Substitutions in a nanobody designed against DegU

The target is the transcriptional regulatory protein DegU from Bifidobacterium bohemicum.

Target sequence: MRTPQLIAAIHSVAQGDAILTPRVTRQVIERGVPRALPAAQREHIRALFSTLSPREADIARLIADGLSNAEIADRLVIQQASVRRNVSRILAKLGLRDRVQIAVEWYRSGM

Starting nanobody, numbered sequentially rather than by an antibody scheme: QVQLAESGGGLVQAGGSLRLSCAASGRTDSLYFMGWFRQAPGKERDFVAGIFLGDGSTYYADSVKGRFTITRDNYKNTLYLQMDSLKPEDTAVYYCKGQLKRDRPDIADSVWGQGTLVTVSS

Folding the sequences together gives this model.
């Protein structure tokens, strides 16, 4: 990905408008989203992540590492349909709109 | 290291109540979150209720809101789950979970108890 395209992608992801590959999503987040939040906000976001089931937490971590649903399914030896269901549950528990926001909040909380 | 020990499970009729306890021992100052998860037969372990140890904020799964109450006794390092208006679908093994402060927290940085069985008969 060339630098101008990366800058545009970072802007789109920061506004929540981007549809990017999971691997590129992590790179964009690291360049465009500050890692640190105020300590109280980080701790509350970490508490929300602590409400995830073991399976949901594994999937959230792999999303934050930039893996696709197919890669997650392969890594955890489950079907992609199961990954999609778990992503939906994670979004509902965290009050988030899409999987990119899972990675953003994981990064911002310092997980 | 942190050790967690659950107690208080048993058989109860629908509409009844139980109180679960989870005693924490060891390096408990490393905990920042404690909670209860449950696993029904043939299902995955899922969240029930939790408490953030920093400010005491509580979290509940929608299925138990208004029926279950989580509390913590800081002096005894014990987590409690008061379960009222129990339903047969609450039947599960209940696990206590502690989440540890680490540089890179993940699933390996949490501690689980052995579990206590709750059976709710109709």
């Amino acid at each position: 990905m060339r630098t101008p395209q990366l800058i545009a992608a970072i802007h789109s992801v920061a506004q929540g408008d981007a549809i990017l590959t999971p691997r590129v999503t992590r790179q964009v987040i690291e360049r465009g989203v500050p890692r640190a939040l105020p300590a109280a906000q980080r701790e509350h976001i970490r508490a929300l992540f602590s409400t995830l089931s073991p399976r949901e937490a594994d999937i959230a971590r792999l999303i934050a590492d930039g893996l696709s649903n197919a890669e997650i399914a392969d890594r955890l030896v489950i079907q992609q349909a199961s990954v999609r269901r778990n992503v939906s549950r994670i979004l509902a528990k965290l009050g988030l709109r899409d999987r990119v926001q899972i990675a953003v909040e994981w990064y911002r909380s310092g997980m | 290291q942190v050790q967690l020990a659950e107690s208080g499970g048993g058989l109860v009729q629908a509409g009844g109540s139980l109180r679960l306890s989870c005693a924490a021992s060891g390096r408990t100052d490393s905990l920042y979150f404690m909670g209860w998860f449950r696993q029904a037969p043939g299902k995955e372990r899922d969240f029930v209720a939790g408490i953030f140890l920093g400010d005491g904020s509580t979290y509940y799964a929608d299925s138990v809101k208004g029926r279950f109450t989580i509390t913590r006794d800081n002096y005894k390092n014990t987590l409690y789950l008061q379960m009222d208006s129990l339903k047969p679908e609450d039947t599960a093994v209940y696990y206590c979970k502690g989440q540890l402060k680490r540089d890179r927290p993940d699933i390996a940085d949490s501690v689980w108890g052995q579990g206590t069985l709750v059976t709710v008969s109709s």

All structures and changes in binding described here are computed predictions, not measurements.

1. The first candidate makes the substitution F52M in the nanobody's CDR2, where the phenylalanine rests against E43 and A47 on a target helix. It is expected to be a stronger binder than the starting design and becomes the current lead. Methionine touches the same two residues, so the likely gain is in fit, with a flexible chain settling against the helix more easily than a rigid ring.

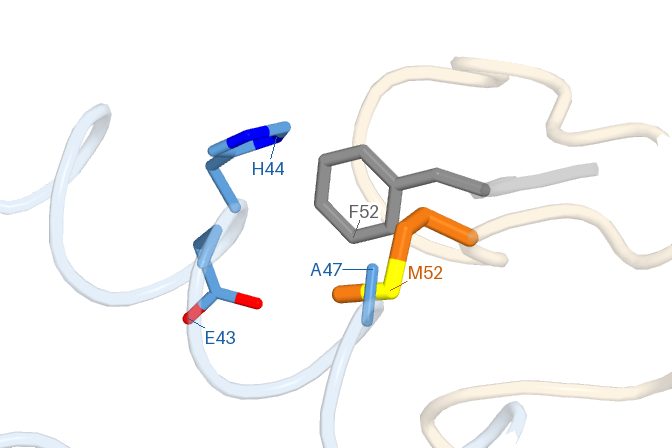
F52M, with the old side chain in gray, the new one in orange and target residues E43, H44 and A47 in blue. The close-ups each come from a single predicted structure, whose polar contacts are dashed; a bond that most other predictions lack is treated as absent in the text.

2. Next come F33V, M52N and R102K, one in each CDR. In the current lead, F33 lies against target S50, M52 covers target E43 and A47, and R102 leans on target M111 while hydrogen bonding to its backbone. The combination is predicted to be severely damaging and is dropped. No reliable bound structure emerges; losing nonpolar surface at both 33 and 52 is a plausible cause.

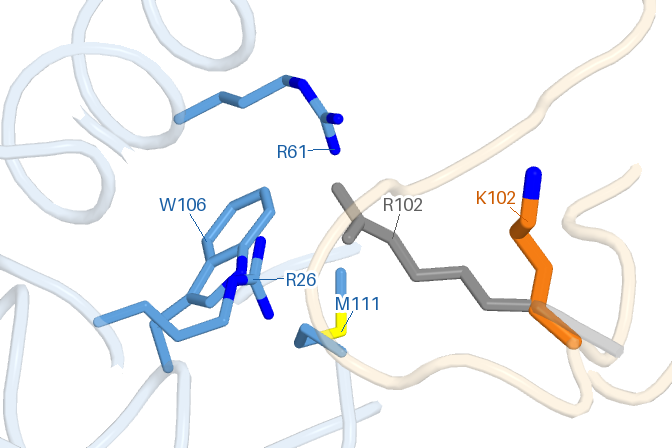
R102K, overlaid on the earlier design's pose, with target R26, R61, W106 and M111.

3. Y59R replaces a CDR2 tyrosine that hydrogen bonds to target H44 and sits against H44, A47 and L48. A weaker binder is expected, so Y59 stays. Arginine keeps only the L48 contact, and binder Q99 also comes away from target S50. Tyrosine probably suits this spot because it offers both a flat face for the nonpolar patch and a hydroxyl for the histidine.

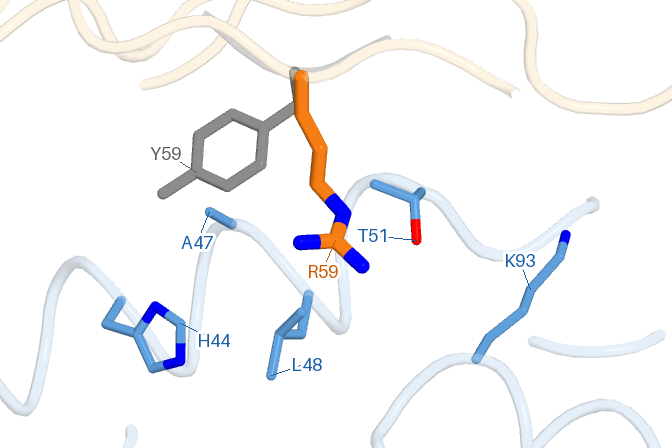
Y59R beside target H44, A47, L48, T51 and K93.

4. This candidate combines M52L with K101G and D106N in CDR3. M52 contacts target E43 and A47, while the other two have no steady partner. Together they are predicted to be advantageous, and all three enter the current lead. L52 rests on target E43, G101 and N106 graze target R46 and M111 respectively, and binder I107 picks up target A57. Removing a lysine near R46 may ease charge repulsion, but no single substitution can take the credit.

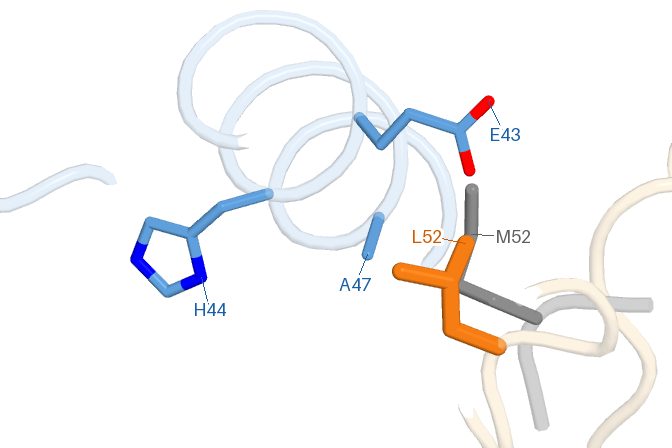
M52L with target E43, H44 and A47.

5. F33N, L52Y and K97Y are made together. F33 covers target A47 and S50, L52 meets target E43, and K97 in CDR3 hydrogen bonds to the backbone of target S50. The result is expected to be a much weaker binder and is set aside. It cannot be placed on the target with confidence, perhaps because three contacts along one helix are disturbed at once.

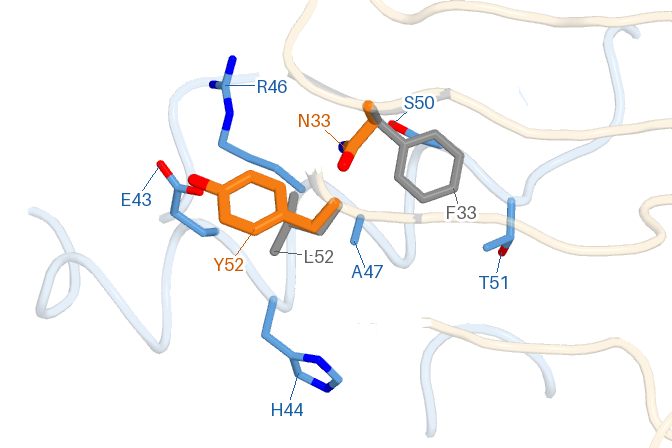
F33N and L52Y, overlaid on the earlier design's pose, with target E43, H44, R46, A47, S50 and T51.

6. Q99S shortens a CDR3 residue that lies against target S50. The substitution is predicted to be advantageous and is carried forward. Serine hydrogen bonds to S50, and the backbone of binder G101 gains a hydrogen bond to target R46, although binder I107 loses contact with target W106 and M111. The smaller side chain likely lets this stretch of CDR3 sit more snugly on the helix.

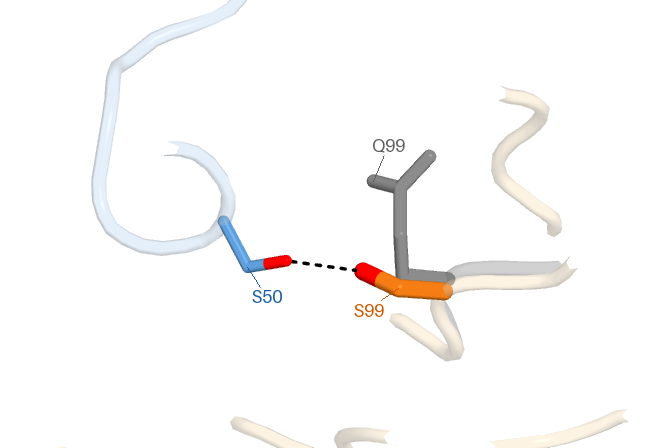
Q99S next to target S50.

7. Y59I, K97R and S99D each replace a hydrogen-bonding residue. Y59 bonds to target H44 and covers H44, A47 and L48, while K97 and S99 both bond to target S50. This candidate is expected to bind far more weakly, and the current lead stands. R97 and D99 keep their bonds, and binder R102 even gains a salt bridge to target E43, but I59 touches only target A47 and T51. Giving up H44 and L48 may be the cost, as may fitting a charged aspartate against the helix.

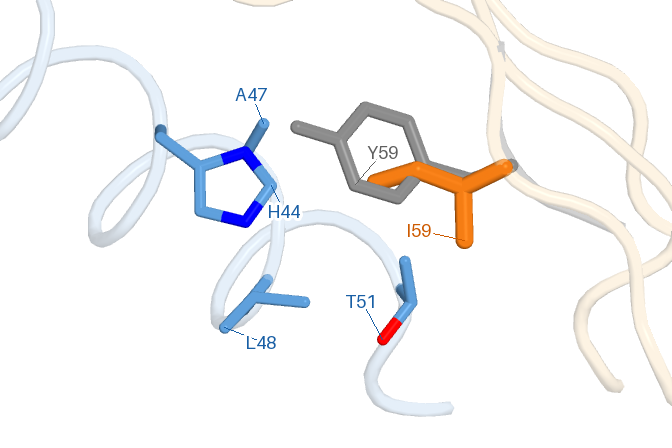
Y59I with target H44, A47, L48 and T51.

8. F33A changes only the CDR1 ring that covers target A47 and S50. It is predicted to be highly damaging, so phenylalanine remains. No dependable complex is obtained, but here the effect belongs to one position. A47 and S50 have small side chains, and a broad ring presumably fills space above them that a methyl group leaves empty.

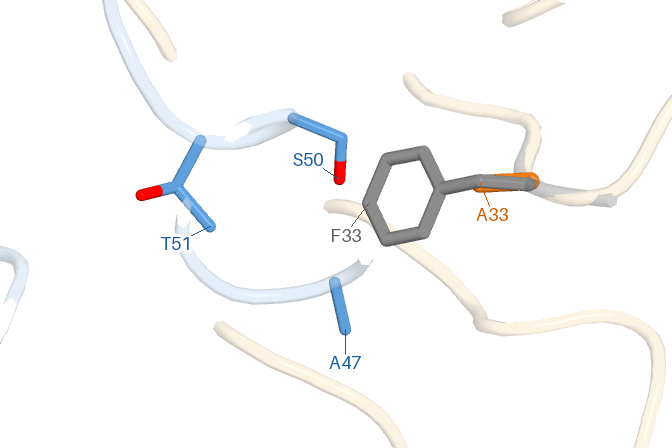
F33A near target A47, S50 and T51.

9. N106Y puts an aromatic ring at a CDR3 position with no steady target contact. The substitution is predicted to be tolerated, with binding about the same, and the current lead keeps N106. The tyrosine only brushes target G110 and M111 at the end of the chain, probably too lightly to matter.

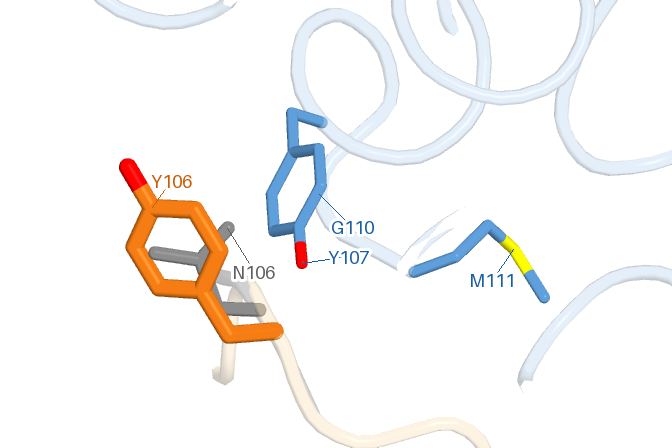
N106Y alongside target Y107, G110 and M111.

10. Here N106Y is joined by F33L and S99Q. N106 has no regular partner, F33 rests on target A47 and S50, and S99 hydrogen bonds to S50. A far weaker binder is expected, and none of the three is kept. The contacts do not explain this: L33 and Q99 retain those interactions, while Y106 meets target W106 and forms backbone hydrogen bonds with target G110 and M111. Undoing the favorable Q99S probably contributes, and leucine may be a poor stand-in for a flat ring.

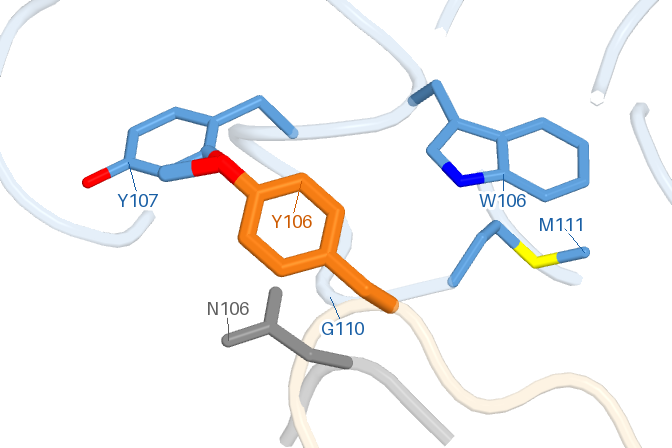
N106Y with target W106, Y107, G110 and M111.

11. The next set is F33V, Y59R and G101N. F33 contacts target A47 and S50, Y59 spans target H44, A47 and L48, and the G101 backbone bonds to target R46. The set is predicted to be very damaging and is discarded. V33 reaches only A47, R59 only L48, and binder S99 loses its bond to S50, though N101 does bond to R46. Y59R was already unfavorable alone, and thinner coverage at 33 likely adds to the loss.

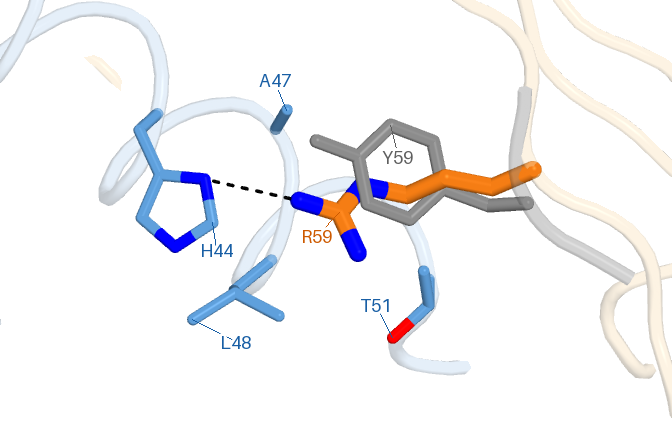
Y59R among target H44, A47, L48 and T51.

12. Y32E in CDR1 comes with R102H and P105T in CDR3. Y32 lies against target R46, R102 skims target R42 and R46, and P105 just reaches target G110. This is expected to be a much weaker binder, leaving the current lead in place. With no trustworthy bound arrangement, the cause is uncertain. Glutamate looks like a natural partner for arginine, but it may not replace the surface a ring provides.

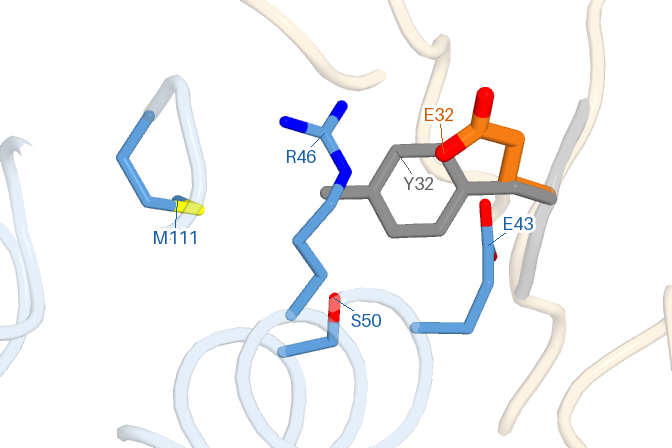
Y32E, overlaid on the earlier design's pose, with target E43, R46, S50 and M111.

13. Y32V, F33Y and N106H alter the ring on target R46, the ring on target A47 and S50, and a residue without a steady partner. The trio is predicted to be severely damaging and is not adopted. No convincing docked structure results. Valine may be too short to cover R46, or the added hydroxyl at 33 may fit poorly, and this candidate cannot separate the two.

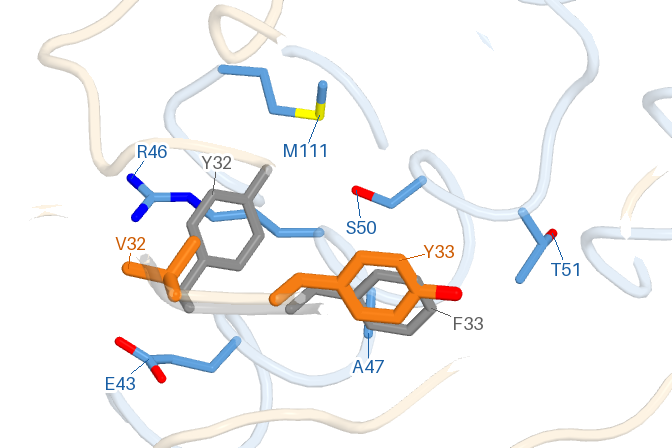
F33Y and Y32V with target E43, R46, A47, S50, T51 and M111.

14. R104H exchanges a CDR3 arginine that only grazes target G110. Predicted binding is essentially unchanged, so the substitution is tolerated but not carried forward. Histidine has no lasting contact, while binder Y32 gains a hydrogen bond to target S50. The arginine apparently contributes little to the interface.

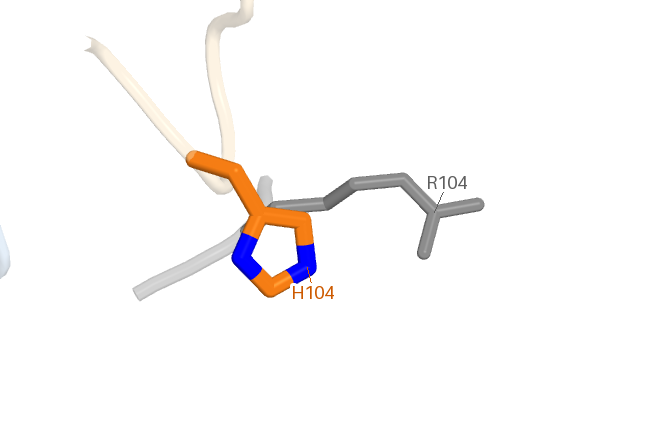
R104H, with no target residue close enough to be drawn.

15. K97Q, P105L and I107Q all fall in CDR3. K97 bonds to the backbone of target S50, P105 brushes target G110, and I107 has no steady contact in the current lead. The candidate is expected to be a weaker binder and is passed over. Q97 now merely skims S50, L105 has no partner, and Q107 lightly touches target R61. The missing lysine hydrogen bond is the simplest explanation, though it is not tested alone.

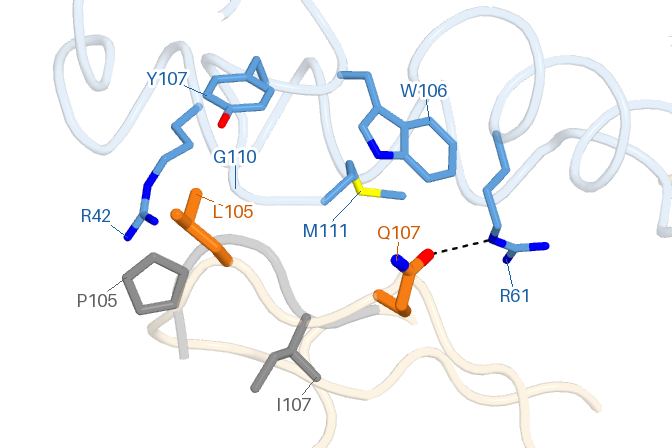
P105L and I107Q with target R42, R61, W106, Y107, G110 and M111.

16. G101A adds a methyl group to the residue whose backbone hydrogen bonds to target R46. The change is predicted to be roughly neutral, and glycine stays in the current lead. Alanine makes no steady contact, which suggests that this hydrogen bond is worth little on its own.

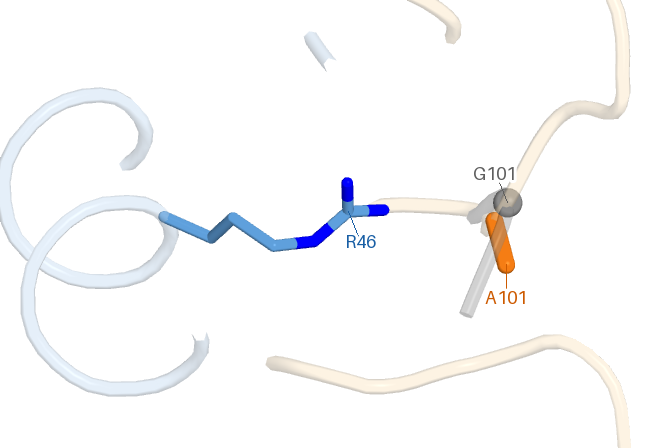
G101A beside target R46.

17. L52F, S99G and G101S replace residues that contact target E43, S50 and R46 respectively, the latter two through hydrogen bonds. A much weaker binder is expected, so the current lead is retained. F52 shifts to target H44 and A47, while G99 and S101 lose their partners. Elsewhere in the binder, Y59 trades packing on target H44 for T51, Y32 bonds to target S50, and E44 meets target R55. The ring at 52 may crowd Y59, and losing the serine hydroxyl at 99 probably hurts too.

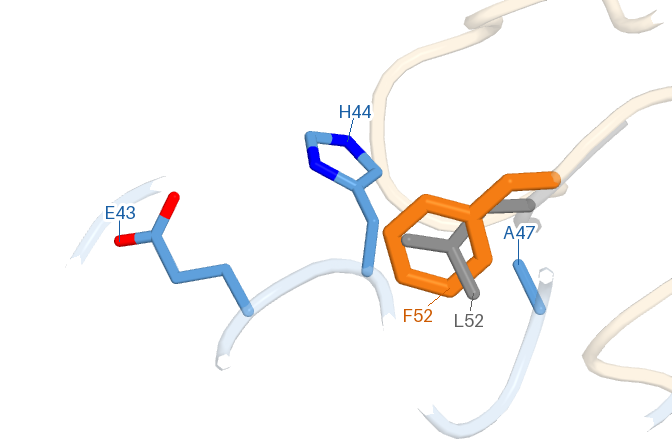
L52F with target E43, H44 and A47.

18. S99R is combined with P105A and I107L. S99 hydrogen bonds to target S50, P105 lightly touches target G110, and I107 has no consistent partner. These substitutions are predicted to be strongly damaging and are left out. R99 still bonds to S50 and also presses against it, A105 and L107 make no steady contact, and binder E44 gains target R55. The contacts show no clear cause, although arginine's bulk or its charge near binder K97 could be responsible.

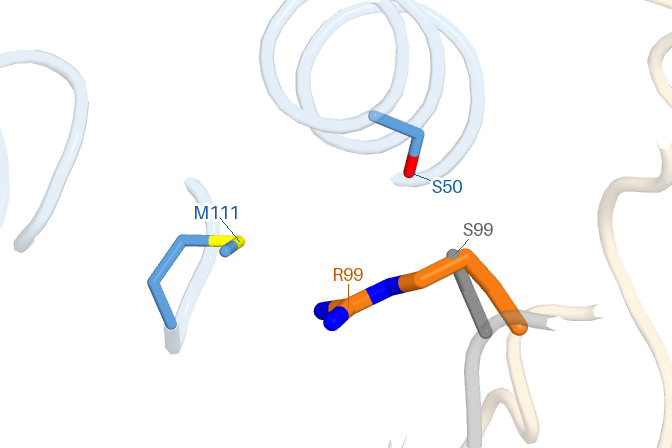
S99R near target S50 and M111.

19. S99Y replaces the same serine, the partner of target S50, with no other change. The candidate is expected to be a weaker binder, and serine is kept. Tyrosine lies against S50 and bonds to its backbone, but binder K97 loses its own bond there. Binder F37 also lifts off target T51 and L52, while binder E44 gains target R55. The large ring seems to make its contacts at the expense of its neighbors.

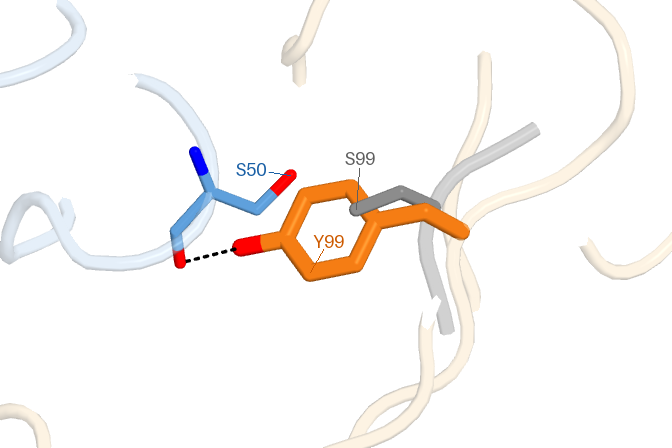
S99Y next to target S50.

The best design overall is candidate 6, which differs from the start by F52L, Q99S, K101G and D106N. It is expected to be a far stronger binder than the starting nanobody, and its interface is predicted with confidence.

Final sequence: QVQLAESGGGLVQAGGSLRLSCAASGRTDSLYFMGWFRQAPGKERDFVAGILLGDGSTYYADSVKGRFTITRDNYKNTLYLQMDSLKPEDTAVYYCKGSLGRDRPNIADSVWGQGTLVTVSS

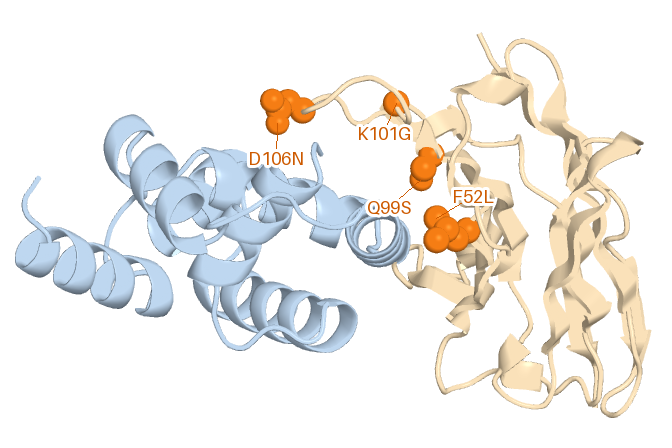
The whole final complex, with the target in pale blue, the binder in pale orange and the side chains that differ from the start as orange spheres.

The predictions favor a binder that fits closely along the DegU helix from E43 to T51. Aromatic side chains carry much of that contact, most clearly binder F33 over target A47 and S50, and binder Y59 over target H44, A47 and L48, with a hydrogen bond to the histidine. Binder Y32 on target R46 also looks worth keeping, though it is changed only in combinations. At binder position 52, the favored designs have a nonaromatic, hydrophobic methionine or leucine beside target E43.

Around target S50, the preferred pair is lysine at binder position 97, bonding to the backbone, and a small hydrogen-bonding serine at 99. The nanobody framework completes the modelled interface, with F37 on target T51 and L52, F47 on target T51, R45 and W112 on target P54, and D46 in a salt bridge with target K93, despite the like charge of target E56 nearby. None of these framework positions is varied.

Binder positions 101, 104 and 106 each accept a single substitution with little predicted effect. The predictions argue against shrinking F33, replacing Y59 or putting a bulky residue at 99, and extra contacts at the edge of the site do not make up for disturbing the fit along the helix.